Researcher: A tyrosine on a strand of the YmaF family protein from Eubacteriales lies against all three VH loops of an antibody Fv.

The target sequence is: MPKHSHSYSGATTYNQGHIHHYGGITSKAQSGVPHNHGMRGITTFNDGHEHNYVTETSPAIDLPDGRHYHSFRTRVEFEDGHIHYMSGYTSAD

The starting Fv is: VH: QVKLVESGGGVVQPGRSLRLSCEASGFTISRYNMHWVRQAPGKGLEWVAVILANLDADYYADSVKGRFTISRDNSKNTVFMQMDSLRAEDTAVYYCHRPPYFVNTAADYWGQGTLVTVSS VL: DIQMTQSPSTLSASVGDRVTITCRASQFIGSELAWYQQKPGKAPKLLIYKASTLESGVPSRFSGSGSETHFTLTISSLQPDDVATYYCQEEKRVTQTFGQGTKVEIK

Predicted starting complex, target first:
């Protein structure tokens, strides 16, 4: 069974007068079985700083055509005296 | 504060069309999968359609495929459902629904519903 | 499509009774199941998601259990405010399916 990954992107919640953007590729996971994916990265630099994040997606959400995707929601790591949240959906595979 | 308000229901003859609207406030509608769910008088809940947030895709219950079209207008923060070739069995209260994300704190939200009556 | 079958269709119990409603899926859905409460003239209200996670603000007398294809909703001590129709709904597919509902009444 081959492994696969998903892409993701988005913007954080607004806090302290700004937002950040994020994007990346999830960790690989085994195709064809129940699974989640890891997500980690660094947001864009804005307002003089950036935030790290490490999280895990939801289990697969199935589409009628046999592809699937995942949802995510997490708090970015505390930096520069505040936090943001990131949430959304991955690409379909 | 999240709010969903449906409108556009009414009484129509079979074969005619209606357009339902669901106006959202308190969140950005383009960031969430949005659903329509209907309930015929005295009957159970029936899922009707979804428009996906991250994909250029929408899906329909078999009972409405080819007749109903879900769409959204992000500038109005509104989801629509165009209902063509209406039949008596489409008579129902239609709810706009935002289910929660899997592992997040977003709460489940429903509108109060809009009644569509299809009769001769 | 996934079919969701609830049992019983109608349930009559006394205040304080333990009430159990079952839901069966026609295929494996893991733990991807929600329970909704609906009172007459109102929109449905989420009680439980992911089979066993209680939604914020829902009384602790409600609980959910089960996995794979067999699920239960339990009300440990039925209250007058719990008179409603209850629906299960699979969360495995983006094209959702509801059970047919269980009407709970007080004797």
């Amino acid at each position: 069974m081959p492994k696969h990954s998903h892409s993701y992107s988005g913007a954080t919640t607004y806090n302290q007068g700004h937002i950040h953007h994020y994007g990346g590729i999830t960790s690989k996971a085994q195709s064809g079985v129940p699974h989640n994916h890891g997500m980690r990265g660094i947001t864009t630099f804005n307002d003089g700083h950036e935030h790290n994040y490490v999280t895990e997606t939801s289990p697969a959400i199935d589409l009628p055509d046999g592809r699937h995707y995942h949802s995510f929601r997490t708090r970015v790591e505390f930096e520069d005296g505040h936090i943001h949240y990131m949430s959304g959906y991955t690409s379909a595979d | 504060q999240v709010k969903l308000v449906e409108s556009g229901g009414g009484v129509v003859q079979p074969g005619r069309s209606l357009r339902l609207s669901c106006e959202a406030s308190g969140f950005t509608i383009s960031r969430y999968n949005m659903h329509w769910v209907r309930q015929a008088p005295g009957k159970g809940l029936e899922w009707v359609a979804v428009i996906l947030a991250n994909l250029d895709a929408d899906y329909y219950a078999d009972s409405v495929k080819g007749r109903f079209t879900i769409s959204r207008d992000n500038s109005k923060n509104t989801v629509f459902m165009q209902m063509d070739s209406l039949r008596a069995e489409d008579t129902a209260v239609y709810y706009c629904h935002r289910p929660p994300y899997f592992v997040n704190t977003a709460a489940d939200y429903w509108g109060q519903g809009t009644l569509v009556t299809v009769s001769s | 499509d996934i079919q969701m079958t609830q049992s019983p269709s109608t349930l009559s119990a006394s205040v304080g009774d333990r009430v159990t409603i079952t839901c069966r899926a026609s295929q494996f859905i893991g733990s991807e199941l929600a329970w909704y409460q609906q009172k007459p003239g109102k929109a449905p209200k989420l009680l439980i998601y992911k089979a066993s996670t209680l939604e914020s603000g829902v009384p602790s007398r409600f609980s959910g259990s089960g996995s794979e294809t067999h699920f239960t909703l339990t009300i440990s001590s039925l209250q007058p405010d719990d008179v409603a129709t209850y629906y299960c709904q699979e969360e495995k597919r983006v094209t959702q399916t509801f059970g047919q509902g269980t009407k709970v009444e007080i004797k």

Modeller: That is target Y89, met by VH N33, A53, N54 and Y101, while VL K92 and V94 pair with the backbone of target D62. Numbering is sequential along each chain, and binder residues carry VH or VL. Every structure and binding change here is computed rather than measured.

Researcher: VH A53 rests on target Y89, VL R93 grazes D62, and VL V94 also contacts L63. Classify VH A53F with VL R93Y/V94Y by predicted affinity: enhancing, reducing or neutral?

Modeller: Strongly reducing, as predicted, so the start remains the parent, our running best. No reliable pose emerges. The rings may crowd the interface, but no single mutation can be blamed.

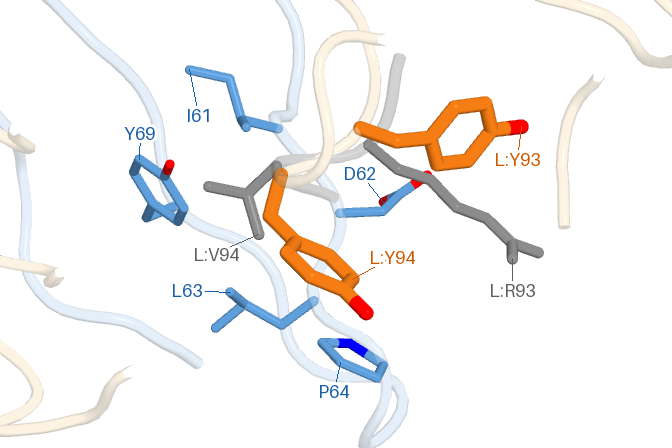
VL R93Y/V94Y near target D62, L63 and Y69, with old side chains gray, new ones orange and target residues blue. Dashes in these pictures mark polar contacts in a single prediction; only those that persist from model to model count as bonds in the text.

Researcher: VH Y101 lies against target G88 and Y89. Tighter or looser predicted binding after Y101D?

Modeller: Tighter in the model, and this becomes the parent. The aspartate hydrogen-bonds to Y89, whose hydroxyl plausibly suits a carboxylate. VH V103 settles onto target G88 and Y89, and VL R93 onto D62, although VH R31 loses its bond to the target S87 backbone and VH N33 its hold on Y89.

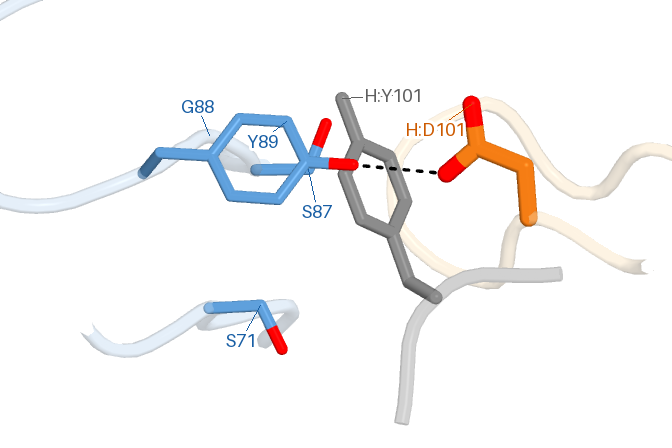
VH Y101D beside target G88 and Y89.

Researcher: VH N54 now contacts target Y69 and Y89. Statement: N54I would impair recognition. True?

Modeller: True, predicted recognition suffers, and the parent stays. Isoleucine reaches the same tyrosines, but VH L55 loses target L63. Branching near the backbone may shift CDR-H2.

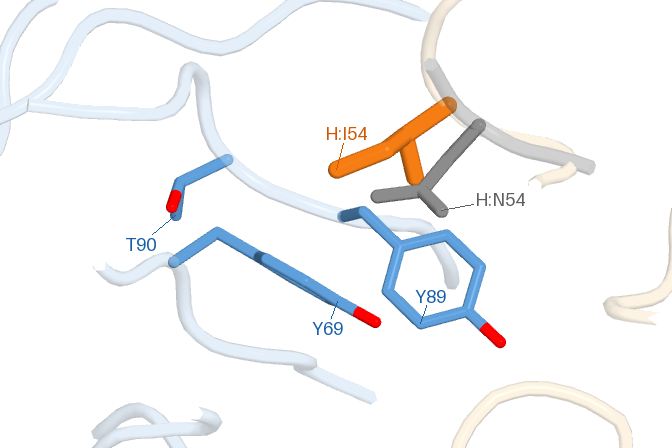
VH N54I beside target Y69, Y89 and T90.

Researcher: VH F102 only brushes target R73. What would you anticipate from F102Y?

Modeller: Essentially no change in predicted binding, so it is not kept. Tyrosine skims target S71 and R73, apparently finding no useful partner for its hydroxyl.

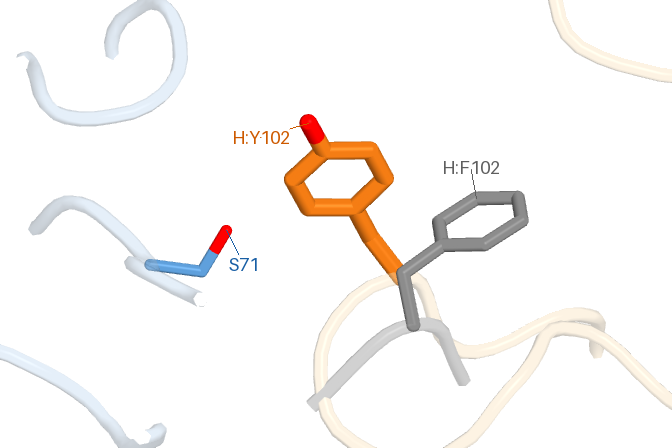
VH F102Y near target S71.

Researcher: VH Y59 leans on target L63 and P64. How would you classify Y59F?

Modeller: Neutral for predicted affinity, leaving the parent in place. Phenylalanine keeps those contacts and reaches target D65, suggesting that the hydroxyl is dispensable.

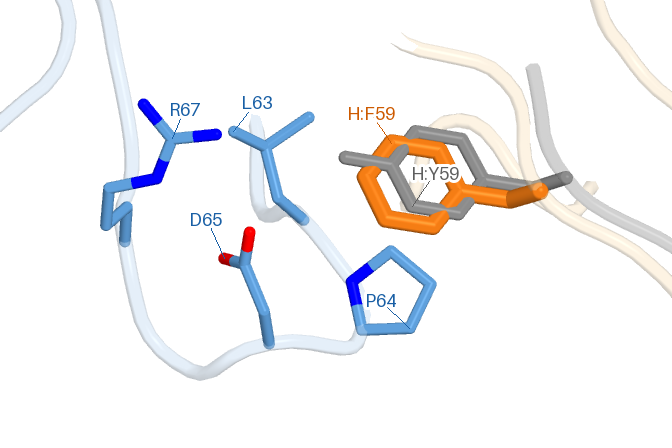
VH Y59F beside target L63, P64 and D65.

Researcher: VH L52 grazes target L63, and VH F102 grazes R73. VL K92 hydrogen-bonds to the backbones of target A60 and D62 and forms a salt bridge with D62. Tighter or looser after VH L52F/F102V with VL K92R?

Modeller: Much looser by prediction, and the design is dropped. It has no dependable pose. Arginine keeps the charge but may not fit lysine's bonding geometry, though either VH mutation could be responsible.

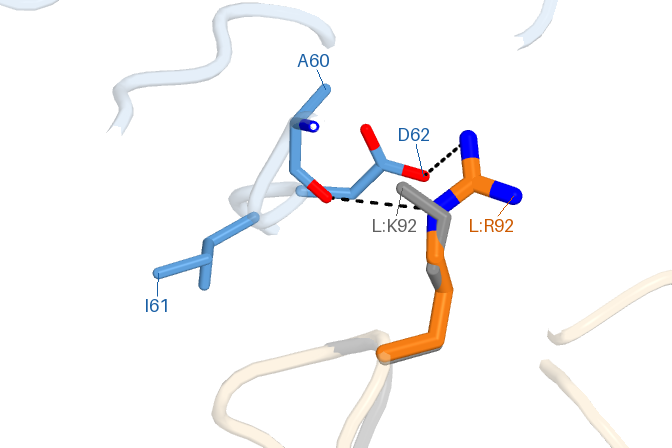
VL K92R beside target A60, I61 and D62.

Researcher: VL V94 pairs with the target D62 backbone and nestles against L63 and Y69. Statement: V94W would impair recognition. True?

Modeller: True, predicted recognition falls sharply, so valine stays. The variant cannot be placed with confidence. Tryptophan probably overfills this space and disrupts the backbone pairing, as tyrosine may have done earlier.

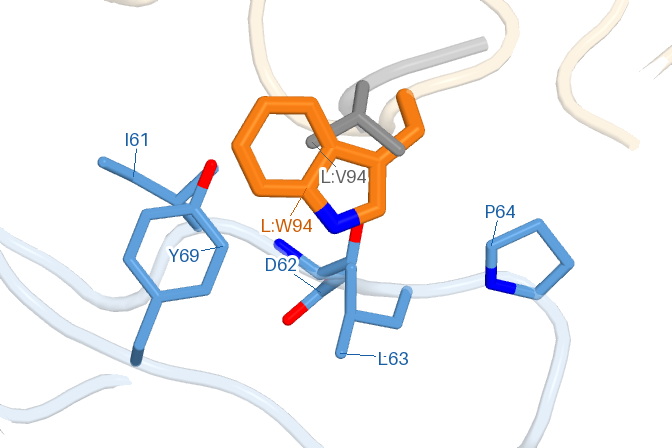
VL V94W laid onto the parent's pose, near target D62, L63 and Y69.

Researcher: VL T95 rests against target P64. What do you expect from T95L?

Modeller: About the same predicted binding, and the parent stands. Leucine also meets P64, so its extra hydrocarbon seems to add little.

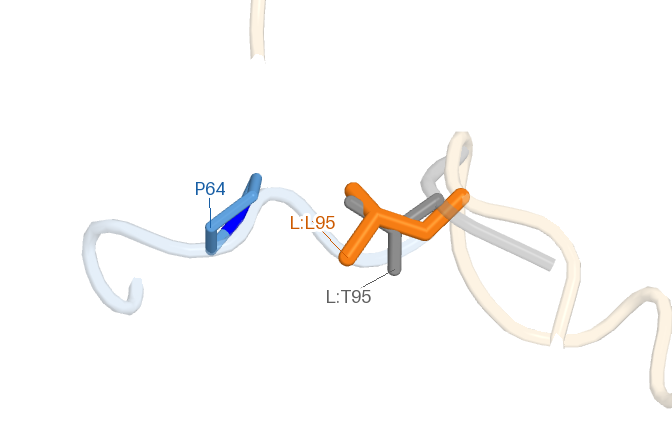
VL T95L beside target P64.

Researcher: VH N54 contacts target Y69 and Y89, VH D101 hydrogen-bonds to Y89, and VL E32 brushes P59. Classify VH N54G/D101Y with VL E32A.

Modeller: Affinity-reducing in the prediction, and not carried forward. No trustworthy pose results. Giving up the aspartate's hydrogen bond is a plausible cost, but glycine could also loosen CDR-H2, and the effects are not separated.

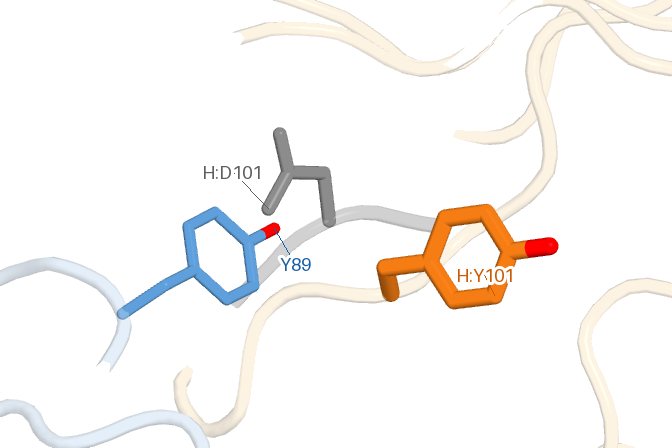
VH D101Y laid onto the parent's pose, beside target Y89.

Researcher: VH T105 hydrogen-bonds to target R73. Tighter or looser after T105Y?

Modeller: Neither, really, as modelled, so the parent is unchanged. Tyrosine bonds to R73 and lies against it, and VH F102 closes onto R73 too. Added contact need not bring a gain.

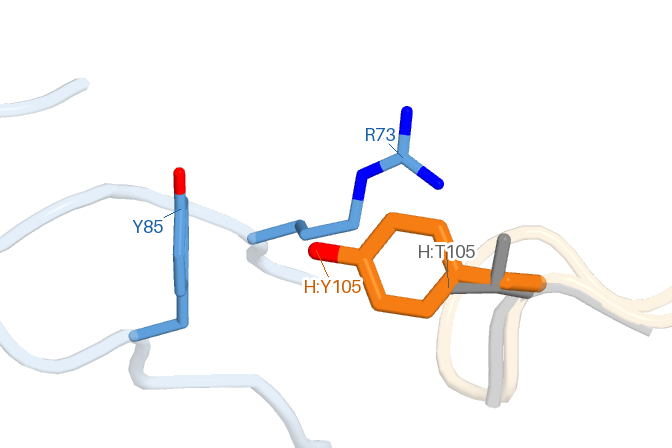
VH T105Y near target R73 and Y85.

Researcher: Take that same threonine, bonded to target R73. Statement: VH T105V would impair recognition. True?

Modeller: Not true; predicted recognition improves, giving a new parent. Valine trades the hydrogen bond for nonpolar contact with R73. A compact side chain with no hydroxyl to strip of water may suit this spot better than threonine or tyrosine.

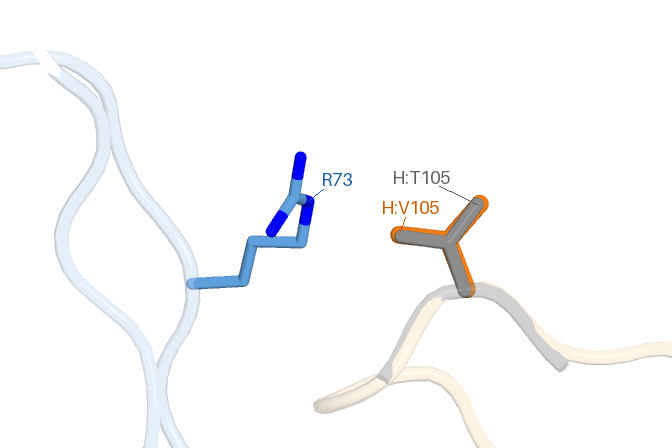
VH T105V beside target R73.

Researcher: VH N54 meets target Y69 and Y89, and VH Y59 meets L63 and P64. VH V103 covers target S87, G88 and Y89, its backbone bonding to S87. What would you anticipate from VH N54F/Y59F/V103I?

Modeller: A decline in predicted binding, so none is kept. The new side chains retain their neighbours and isoleucine adds target S71, but the backbone bond to S87 disappears and VH L55 loses target Y69. Since VH Y59F alone is neutral on the earlier parent, suspicion falls on the other two or the combination.

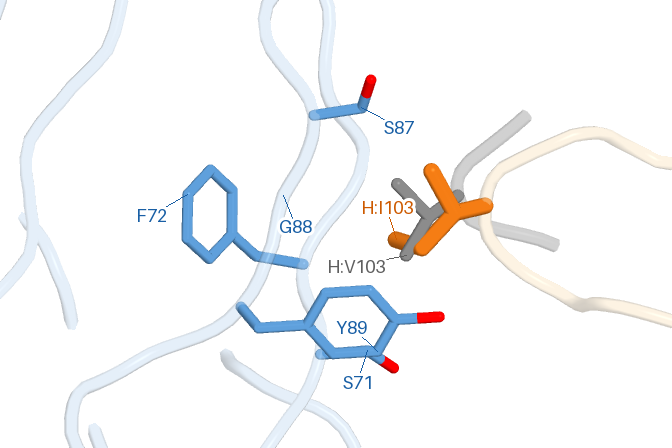
VH V103I among target S71, S87, G88 and Y89.

Researcher: VH N54 and V103 start from those same contacts, and VL R93 lies against target D62. Classify VH N54F/V103P with VL R93W.

Modeller: Strongly affinity-enhancing in the prediction, and all three enter the parent. VH F54 contacts target Y69 and Y89, VH P103 shifts to S71 and F72, and VL W93 covers D62 and L63. VH N33 regains hydrogen bonds to target Y69 and Y89, while VH L55 draws away from L63, Y69 and A92. Proline may stiffen CDR-H3 in a useful shape while the rings bury more surface, but the credit belongs to the set.

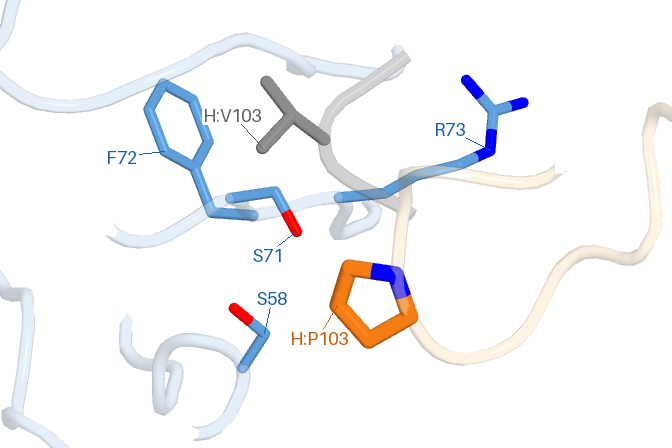
VH V103P near target S71, F72 and R73, with the old binder laid onto the new pose.

Researcher: VH P103 sits on target S71 and F72. Tighter or looser after P103A?

Modeller: Far looser, as modelled, so proline stays. Alanine only skims the surface. VH D101 loses its backbone bond to target S71 and its packing against Y89, and VH F102 loses R73, though VH Y59 gains L63. This supports the idea that proline positions its loop neighbours.

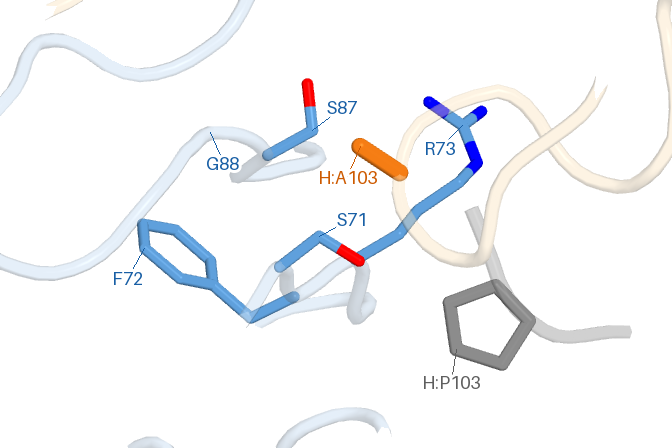
VH P103A near target S71, F72 and S87, with the old binder laid onto the new pose.

Researcher: VH N33 hydrogen-bonds to target Y69 and Y89, VH A53 touches Y89, and VH F54 rests on both. Statement: VH N33F/A53L/F54L would impair recognition. True?

Modeller: True, the predicted loss is large, and the parent holds. VH F33 touches the tyrosines without hydrogen bonds, neither leucine keeps a stable contact, and CDR-H3 loses contacts with target S71 and Y89. Hydrophobic bulk seems a poor substitute for the original fit, though each mutation's share is unknown.

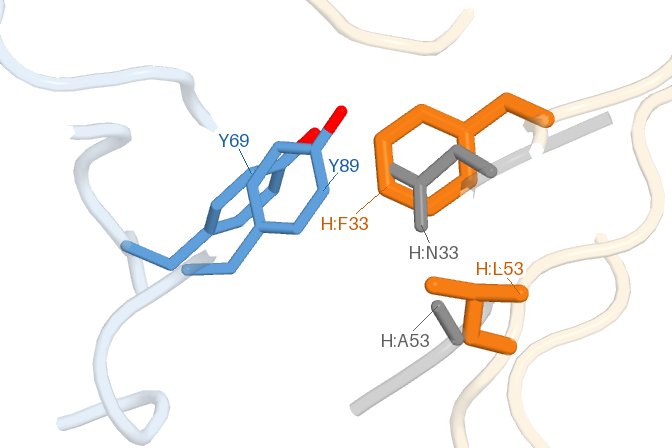
VH N33F/A53L beside target Y69 and Y89.

Researcher: VH Y59 rests on target P64, while VL E55 and Q96 make no lasting target contact. What do you expect from VH Y59W with VL E55Q/Q96P?

Modeller: A predicted decline, so the design is set aside. Tryptophan spans target L63, P64 and D65, and VL W93 gains P64, but VH F102 loses R73 and VL E32 loses P59. The larger ring may tilt the Fv, or proline may distort CDR-L3.

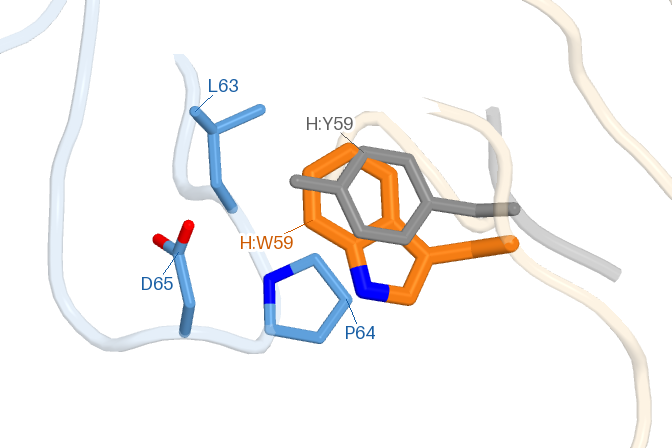
VH Y59W beside target L63, P64 and D65.

Researcher: Again from VH Y59 on target P64, classify Y59A.

Modeller: Strongly affinity-reducing by prediction, so tyrosine stays. Alanine hardly reaches P64. With phenylalanine tolerated earlier, the likely requirement is an aromatic face against that proline.

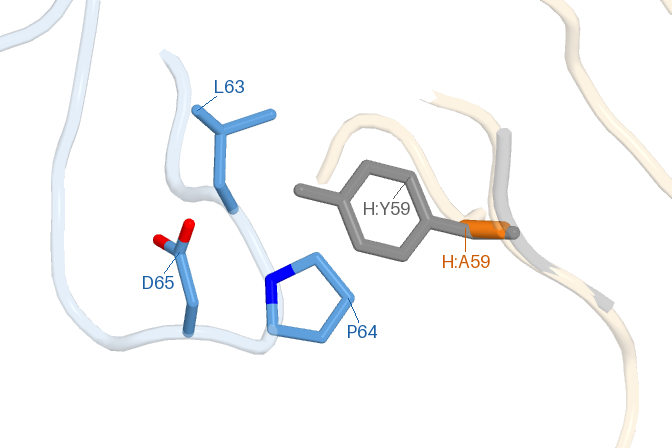
VH Y59A beside target L63, P64 and D65.

Researcher: VH L55 now only grazes target L63, R67 and A92. Tighter or looser after L55I?

Modeller: Neither, in the prediction, and leucine stays. Isoleucine makes the same glancing contacts, probably too light for its shape to matter.

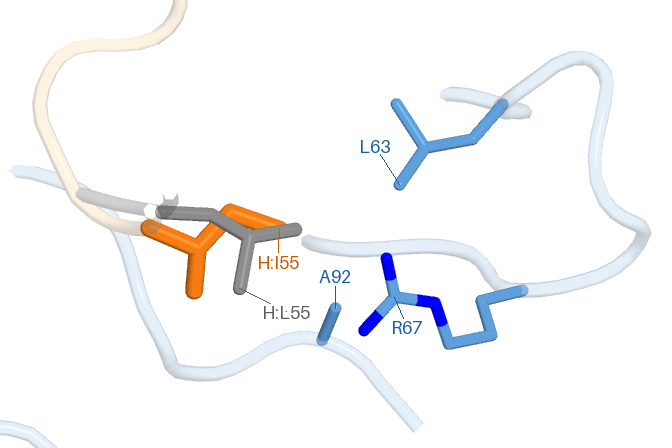
VH L55I near target L63, R67 and A92.

Researcher: Which design comes out best overall?

Modeller: The one carrying VH N54F/Y101D/V103P/T105V and VL R93W, predicted to bind far better than the start, with a confidently modelled interface.

Its sequence is: VH: QVKLVESGGGVVQPGRSLRLSCEASGFTISRYNMHWVRQAPGKGLEWVAVILAFLDADYYADSVKGRFTISRDNSKNTVFMQMDSLRAEDTAVYYCHRPPDFPNVAADYWGQGTLVTVSS VL: DIQMTQSPSTLSASVGDRVTITCRASQFIGSELAWYQQKPGKAPKLLIYKASTLESGVPSRFSGSGSETHFTLTISSLQPDDVATYYCQEEKWVTQTFGQGTKVEIK

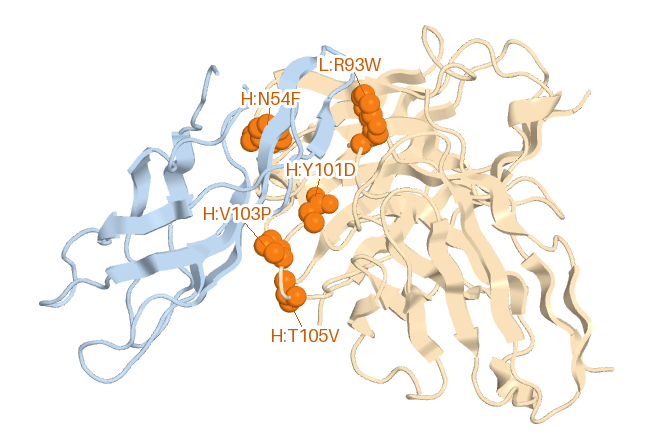
The whole final complex, with the target pale blue, the binder pale orange and side chains that differ from the start as orange spheres.

Researcher: What does this target want from a binder?

Modeller: Around target Y69 and Y89, the predictions favor hydrogen-bonding partners combined with close packing: aspartate at VH 101, with VH N33, A53 and F54 alongside, though those three are not individually established. In CDR-H3 they also favor proline at VH 103 against target S71 and F72, and compact, nonpolar valine at VH 105 against R73.

Along target A60 to P64, they favor keeping the backbone pairing of VL K92 and V94 with D62, the lysine's salt bridge, and tyrosine or phenylalanine at VH 59 over P64. VL W93 fits here too, supported only as part of a set.

They argue against large rings at VL 94, isoleucine at VH 54, alanine at VH 59 or 103, and wholesale hydrophobic replacement around the target's tyrosines.